Edits to a nanobody against bifunctional allantoicase/(S)-ureidoglycine aminohydrolase

The binder covers a patch of the target made of short β-strand segments and their neighbouring loops. The strands expose aromatic, aliphatic and charged side chains, and the loops are rich in glycine and proline. The target is bifunctional allantoicase/(S)-ureidoglycine aminohydrolase, and the binder is a 113-residue nanobody, numbered sequentially along its chain. Every structure and every effect on binding described here comes from computation, not experiment.

Target sequence: MSDATYYAPQGGLPPQTDLLTDRAIVTEAYTVIPRGVMSDIVTSVLPEWTNTRSWIINRPVAGGATTFAQLIVEVGPGGGADRPEPQPEVEGFVFVTQGTLTVTVGGERHVLTEGGFAYAPAGTDWSATNDGDANAVFVWIRKRYEPIAGHTPKPVAGNEKDIEPSAMPGTDGRWRTTRMLDPTDLAYDMHCNVVTFEPGASIPFAETHVMEHGLYMLEGKAVYHLNGDWVEVQAGDYLSLRAFCPQACYAGGPSNFRYLLYKDVNRQIAL

Starting design: EVQLVESGGGVVQPGGSLRLSCVASRITYSLEFMAWYRQTPGNQRDWLATIIADRFKFYADSVKGRFTVSRDNAKNTVYLQMNSLRPEDTALYYCRDKFRGYWGQGTLVTVSS

Backbone model:
């Protein structure tokens, strides 16, 4: 039986000619971008990338509404970038959802398949190429790195499928987290996780966090309670939460509900 | 303290129907995230259906197509409509507030052949 299968539509994201069947929800506390709405997003041409399309699903705006950018990136065969990140103060995290992407970071070459990830510290040279003969799709998270004295991040790479998930305290093991960056290491200015809920599992009460969140739905479906609103999500949808947005969820589908989670870290901020 | 109260249980022949109701003891209590379970003697409670608001509905495979969960906003009541009942549906039926964790007292359904 095949292990986790992420949302990976044939030929990448839907073409612009498909009718929109959903609408985005944008509020002061959260944003939902349904996968169907992404079919009308005019893709960006990334200046350092060849044979590549991208969808910017989250970005900083004037006034500091969010602090990170998140993209879906589709790289055709032979495409990629030798220096994908032009800003030396920006750290990067990539997570492959479809196909194979070769990533070199800090001089080490990694062939990333589905669930493969890599973290590039700010100022670290890295490159990405699609050496295969089919499209590769990955999530790219970009964030300005805030240095903290005495702590220097190192490149990280691996596959989420090789990491033993940990059960959330007080649950029946039906809510689990796979942590791709060490959450106890102060050197990392982001958490990047795959969160898994078994069918019928829920967060049993609304909770809030000091951290903003970016959730890209990999598998299954759920209903979230966000700031008083009930919102249905499914694989391919994106959910962004501002700090202190109250949240709860229920994994209502017949299969596991899984998502890629970015959250900022609650480090001492510079004044 | 809030109590959830189920009603509508009883004895019915195979192939018959019953509608269970769930209300809260306080009129202002929100029934937004509710589920139905059943329990036979010596076994754990089995999840049957979940309703969130009056929109999102989920069913266990064992009851899909036969049971329907619904909500009447005017009466602040959650229902479980059970059709095509079978002897194996005999159980004590509970509603639960999934958001707050409260359980009802249960209502007995007996399907006698």
């Amino acid at each position: 039986m095949s292990d986790a299968t992420y949302y990976a539509p044939q030929g990448g994201l839907p073409p612009q000619t498909d009718l929109l069947t959903d609408r985005a929800i944008v509020t002061e506390a959260y944003t939902v971008i349904p996968r169907g709405v992404m079919s009308d997003i005019v893709t960006s041409v990334l200046p350092e990338w060849t044979n590549t399309r991208s969808w910017i699903i989250n970005r900083p705006v004037a006034g500091g509404a969010t602090t990170f950018a998140q993209l879906i990136v589709e790289v055709g065969p032979g495409g990629g970038a030798d220096r994908p990140e032009p800003q030396p103060e920006v750290e990067g995290f990539v997570f492959v959802t479809q196909g194979t992407l070769t990533v070199t970071v800090g001089g080490e070459r990694h062939v990333l398949t589905e669930g493969g990830f890599a973290y590039a510290p700010a100022g670290t040279d890295w490159s990405a190429t699609n050496d295969g003969d089919a499209n590769a799709v990955f999530v790219w998270i970009r964030k300005r790195y805030e240095p903290i004295a005495g702590h220097t991040p190192k490149p990280v790479a691996g596959n989420e499928k090789d990491i033993e998930p940990s059960a959330m305290p007080g649950t029946d093991g039906r809510w689990r987290t796979t942590r791709m960056l060490d959450p106890t290491d102060l050197a990392y200015d982001m958490h990047c996780n795959v969160v898994t809920f078994e069918p019928g599992a829920s967060i049993p009460f609304a909770e809030t966090h000091v951290m903003e969140h970016g959730l890209y739905m990999l598998e299954g479906k759920a209903v979230y309670h966000l700031n008083g609103d009930w919102v249905e999500v499914q694989a391919g949808d994106y959910l962004s939460l501002r700090a202190f947005c109250p949240q709860a969820c229920y994994a209502g589908g017949p299969s596991n509900f899984r998502y890629l989670l970015y959250k900022d870290v609650n480090r001492q901020i510079a004044l | 303290e809030v109590q959830l109260v189920e009603s509508g249980g009883g004895v019915v022949q195979p192939g018959g129907s019953l509608r269970l109701s769930c209300v809260a003891s306080r009129i202002t209590y929100s029934l937004e995230f509710m589920a139905w379970y059943r329990q036979t003697p010596g076994n754990q409670r089995d999840w049957l259906a979940t309703i969130i608001a009056d929109r999102f509905k989920f069913y266990a495979d064992s009851v899909k197509g036969r049971f329907t969960v619904s909500r009447d906003n005017a009466k602040n009541t959650v229902y479980l409509q059970m059709n095509s009942l079978r002897p194996e549906d005999t159980a004590l039926y509970y509603c639960r507030d999934k958001f707050r964790g409260y359980w009802g007292q249960g209502t007995l359904v007996t399907v006698s052949s």

In the starting model, binder residues E32 and F33 of CDR1 lie against target W230, with F33 also reaching S202 and Y250. CDR2 covers target V223, W230, E232, Y250 and G252, while CDR3 touches Y250, F205, A206 and H225. All edits are to the binder, and each mutant is compared with the working design, the best one so far.

1. It is F58Y with F99I that is being evaluated, and the resulting binder is predicted to be tighter than the starting design. In CDR2, F58 packs against target V223, Y250 and G252. Y58 lies over G252 and G253 and hydrogen-bonds to E232, which phenylalanine cannot do without a hydroxyl. In CDR3, position 99 leaves target F205, A206 and H225 for P204 and Y250. The binder shifts, bringing framework W47 onto target P254 and giving up the hydrogen bonds from its E32 and T50. The new bond plausibly helps, but the edits cannot be separated. Both enter the working design.

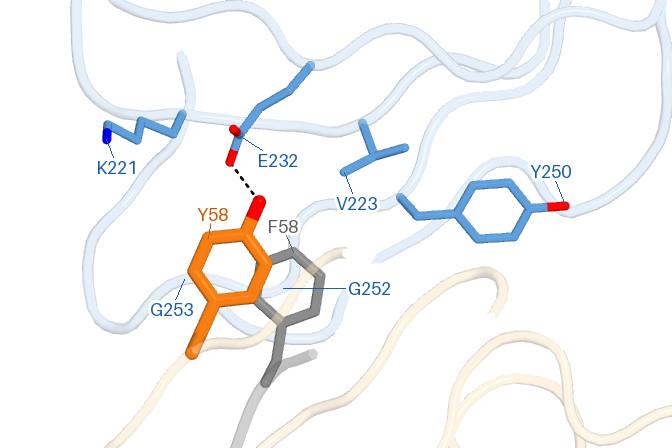
F58Y near target K221, V223, E232 and Y250, with the old side chain gray, the new one orange and target residues blue, as in all close-ups. Each close-up shows one of several predicted models, with close polar atoms joined by dashes; the text goes by what most predictions agree on, which may be fewer bonds.

2. Predicted affinity class for E32W, A53P and R55M: severely compromised. Beforehand, all three positions face target W230: E32 grazes it, A53 packs against it and R55 hydrogen-bonds to its backbone. The mutant has no reliable pose, so its contacts are unknown. Methionine cannot replace the side-chain hydrogen bonding of arginine, and proline may distort CDR2, but neither cause is established. The edits are dropped.

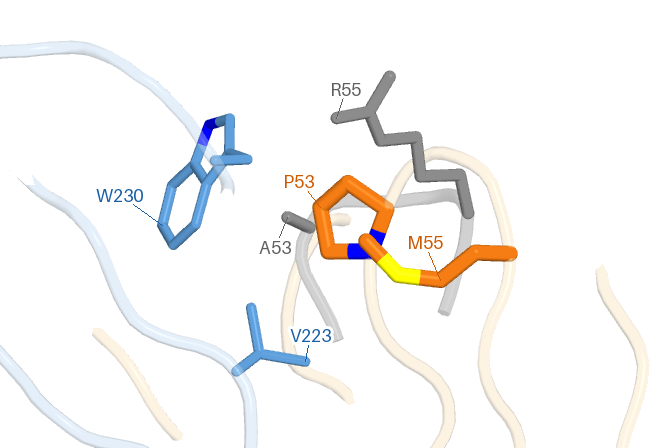
R55M and A53P beside target V223 and W230.

3. Computed for F33Y and F56R: much weaker binding to the target. In the working design, F33 sits among target G200, S202, Y250 and G252, and F56 of CDR2 covers V223, W230 and E232. Arginine could in principle pair with E232, but the mutant cannot be placed with confidence. Loss of the ring at 56 or an awkward hydroxyl at 33 could be responsible. Neither edit is kept.

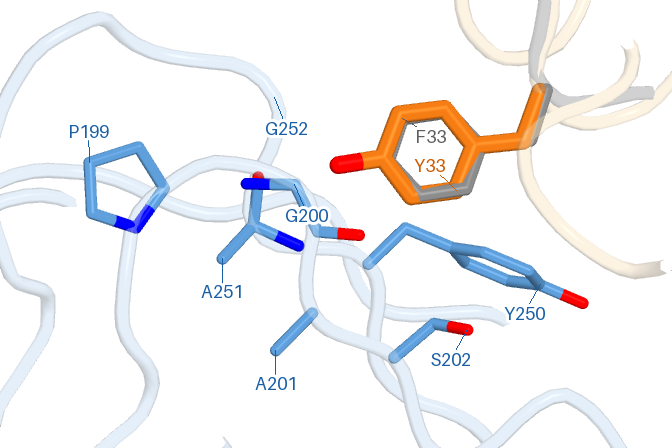
F33Y, laid onto the earlier design's pose, near target G200, S202, Y250 and G252.

4. The pair under evaluation is A53F and F56Y, and the resulting binder is predicted to be far looser than the working design. A53 and F56 both touch target W230, so enlarging them together may crowd that part of the surface. No dependable pose is available to confirm this, and the working design stands.

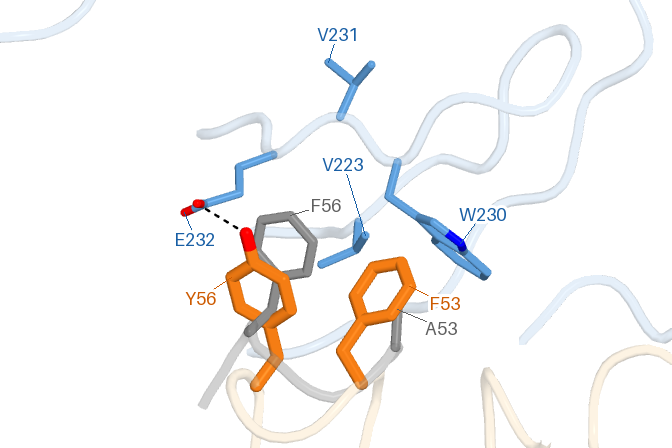
F56Y and A53F beside target V223, W230 and E232.

5. Predicted affinity class for F33D, I52Y and K98Q: heavily compromised. Glutamine removes the charge of K98, which lies unfavorably close to target R174. However, aspartate puts a charge where F33 packs on Y250, and tyrosine adds bulk where I52 fits against V223, W230 and Y250. Either could outweigh any relief, though the mutant's placement is too uncertain to tell. All three edits are discarded.

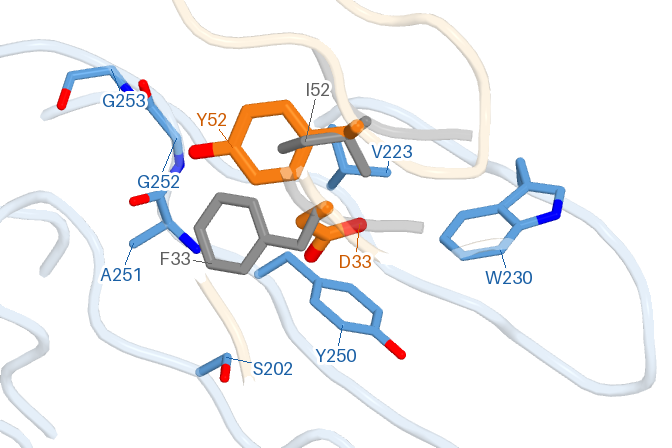
I52Y and F33D, laid onto the earlier design's pose, near target S202, V223, W230 and Y250.

6. Computed for F56I: far weaker binding to the target. This single edit leaves no credible pose, so the loss can be assigned to position 56. Isoleucine is also hydrophobic, which suggests that the flat ring of phenylalanine covers target V223, W230 and E232 in a way a branched chain cannot. F56 stays.

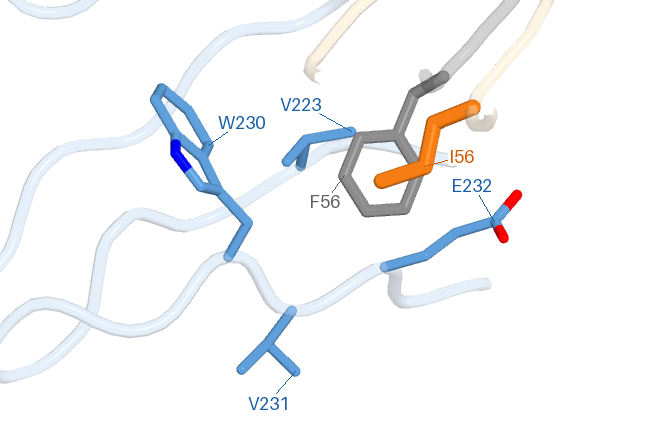
F56I beside target V223, W230 and E232.

7. It is F33M, Y58D and K98P that are being evaluated, and the resulting binder is predicted to be looser than the working design. M33 keeps target G200 and Y250 and adds A251, but loses S202 and G252. D58 forms a salt bridge with target K221 in place of the tyrosine's bond to E232 and its packing on G252 and G253. P98 removes the like-charge pairing with target R174 and accepts a backbone hydrogen bond from it. The new polar contacts apparently fail to repay what the two rings supply, and the edits are dropped.

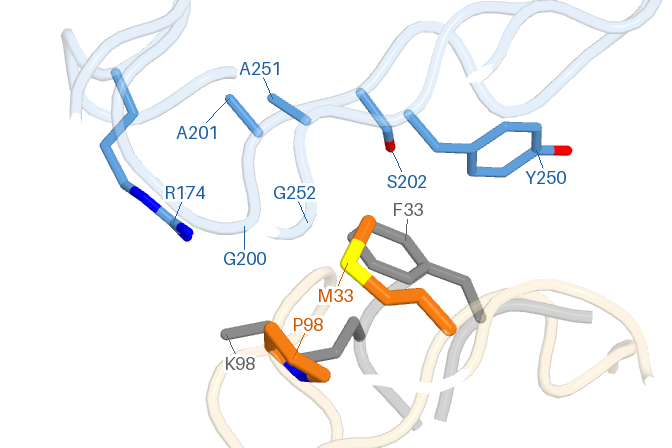
F33M and K98P near target R174, G200, S202 and Y250.

8. Predicted affinity class for F33L, F56Y and Y58E: greatly compromised. The mutant has no trustworthy pose. Glutamate at 58 trades a hydrogen-bond donor for a charge that may repel target E232, while the packing residues F33 and F56 also change. F56Y recurs from mutant 4 but is never tested alone. The working design is unchanged.

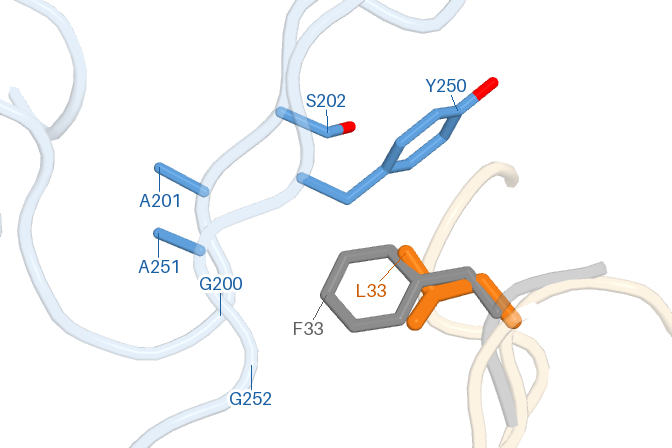
F33L, laid onto the earlier design's pose, near target G200, S202, Y250 and G252.

9. Computed for E32P: tighter binding to the target. E32 only brushes target W230, whereas P32 packs against both W230 and Y250. A small nonpolar ring probably suits these aromatic side chains better than a carboxylate does, and it may also stiffen CDR1. The gain belongs to this one edit, which is carried forward.

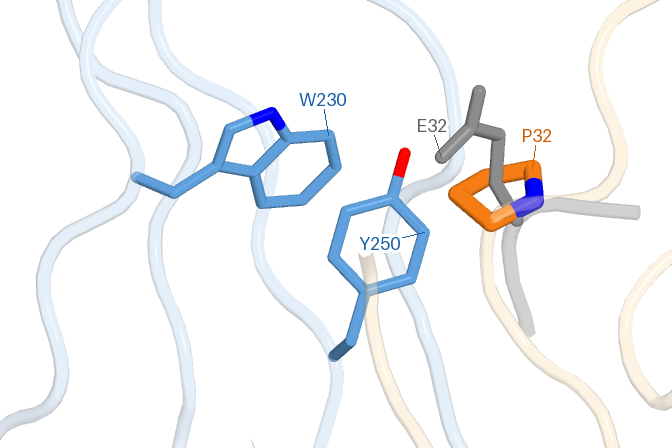
E32P beside target W230 and Y250.

10. Under evaluation are L31I, F33A and K98S, and the resulting binder is predicted to be tighter than the working design. Position 31 makes no lasting contact before or after. A33 retains only target Y250 from the phenylalanine's contacts. S98 ends the like-charge pairing with R174, packs on Y250 and hydrogen-bonds through its backbone to S202. The binder shifts again: framework W47 gains target P199 and G253, and D61 gains P254, while R55 loses its bond to W230 and I99 its packing. Smaller side chains may let the framework settle onto the loops, although no edit can be credited alone. All three are adopted.

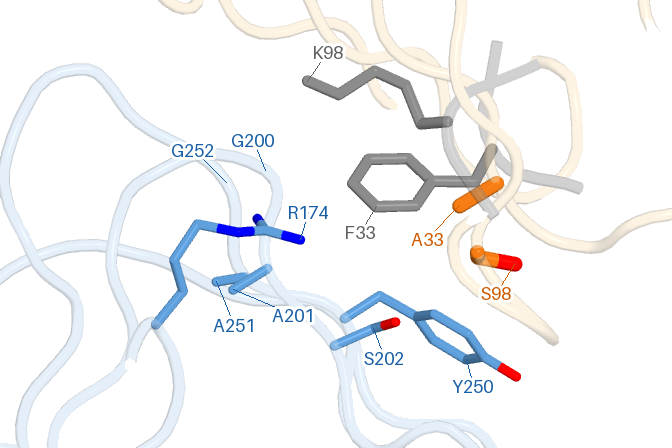
F33A and K98S near target R174, G200, S202 and Y250.

11. Predicted affinity class for A53F, F56W and Y58V: sharply compromised. By now Y58 packs on target K221, V223, G252 and G253 and bonds to E232, a reach that valine cannot match. The other edits add bulk where A53 meets W230 and F56 meets V223 and E232. Without a reliable pose, the effects cannot be apportioned. None is retained.

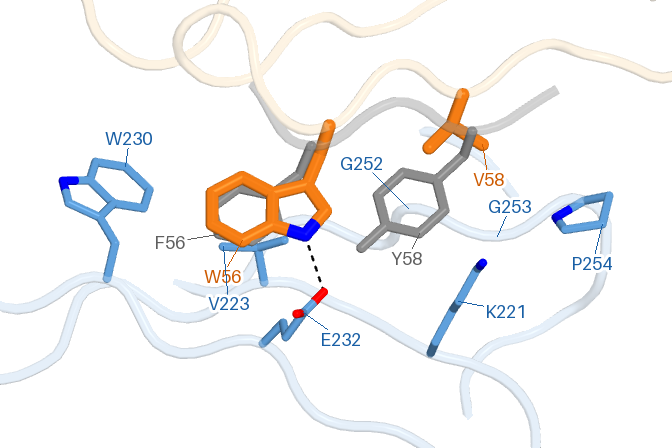
Y58V and F56W near target K221, V223, W230 and E232.

12. Computed for R55K, Y59M and I99P: tighter binding to the target. Position 55 loses a marginal contact with target W230, and position 59 remains at the fringe of P254. The clearest change is at 99, where isoleucine skims target P204 but proline packs on S202 and Y250. Binder S98 gains a hydrogen bond to the backbone of G200, and T50 packs on that glycine. In exchange, S98 loses its Y250 contact and backbone bond to S202, and P32 leaves W230. Proline is the likeliest contributor, perhaps by shaping CDR3, and all three edits are carried forward.

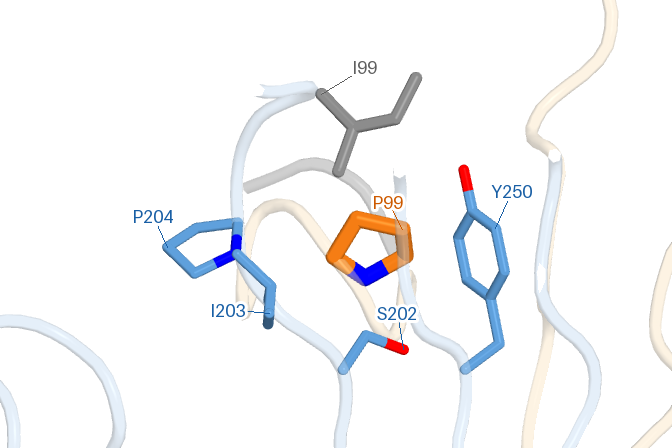
I99P beside target S202, P204 and Y250.

13. It is P99F that is being evaluated, and the resulting binder is predicted to be looser than the working design. Restoring the original phenylalanine keeps target Y250 and exchanges S202 for P204 and F205, while binder S98 regains its backbone bond to S202. The contacts alone do not explain the loss. Proline's compactness or backbone restraint may matter more than additional packing, and P99 stays.

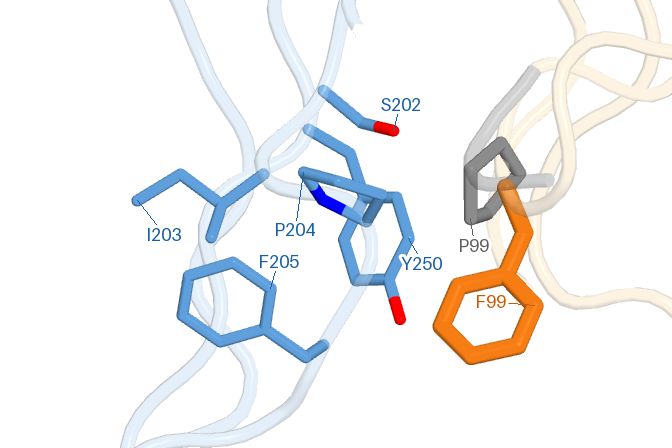
P99F beside target S202, P204, F205 and Y250.

14. Predicted affinity class for P32A, F56P and S98G: severely compromised. A32 scarcely reaches target Y250, P56 keeps E232 but loses V223, and G98 forfeits the serine's hydrogen bonds to G200 and S202. Binder T50 also leaves G200. K55 moves onto target V223 and W230, but this apparently does not make up for losses in all three CDRs. The edits are dropped.

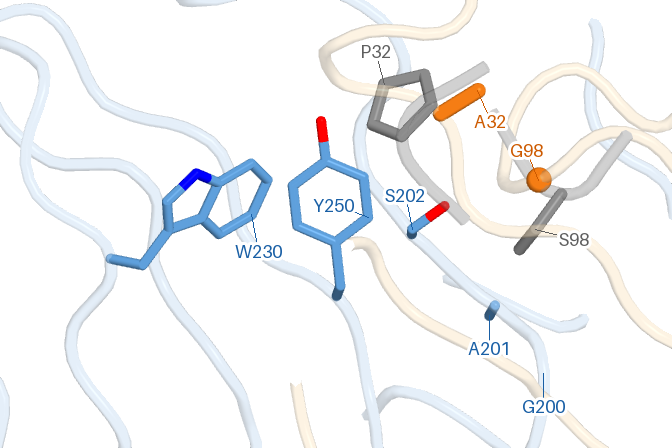
S98G and P32A near target G200, S202, W230 and Y250.

The best design is mutant 12, which has a confident modelled interface and is predicted to bind far better than the start. It carries L31I, E32P, F33A, R55K, F58Y, Y59M, K98S and F99P.

Final design: EVQLVESGGGVVQPGGSLRLSCVASRITYSIPAMAWYRQTPGNQRDWLATIIADKFKYMADSVKGRFTVSRDNAKNTVYLQMNSLRPEDTALYYCRDSPRGYWGQGTLVTVSS

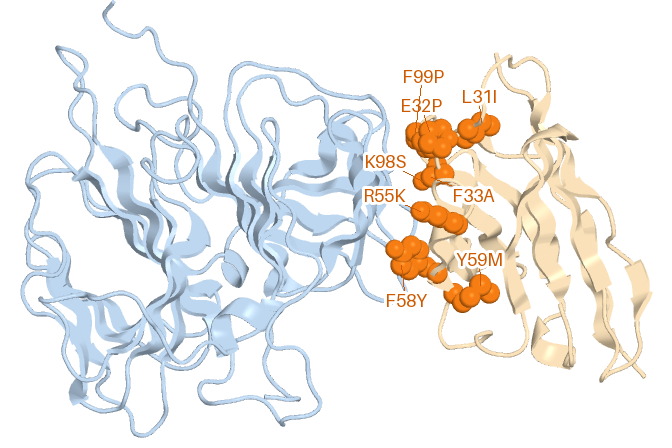
The whole final complex, with the target pale blue, the binder pale orange and side chains that differ from the start as orange spheres.

The predictions favor compact, nonpolar binder residues around target Y250: proline at 32 and 99, each supported by a single-edit comparison, and, less certainly, alanine at 33. Across target V223, W230 and E232, they favor keeping I52, a small residue at 53 and phenylalanine at 56, with tyrosine at 58 supplying both packing and a hydrogen bond to E232. At 98 they favor a small, neutral side chain that can hydrogen-bond to the target's G200–S202 loop. Unedited residues complete the modelled interface: W47 and D61 meet target P254, T50 touches G200, R96 pairs with D172 despite lying near R174, and W103 packs on R174.

The predictions argue most consistently against replacing F56, since every mutant that does so fares far worse. On evidence from combined edits only, they also disfavor added bulk at 52 or 53, an acidic or short side chain at 58, and a positive charge at 98 beside target R174.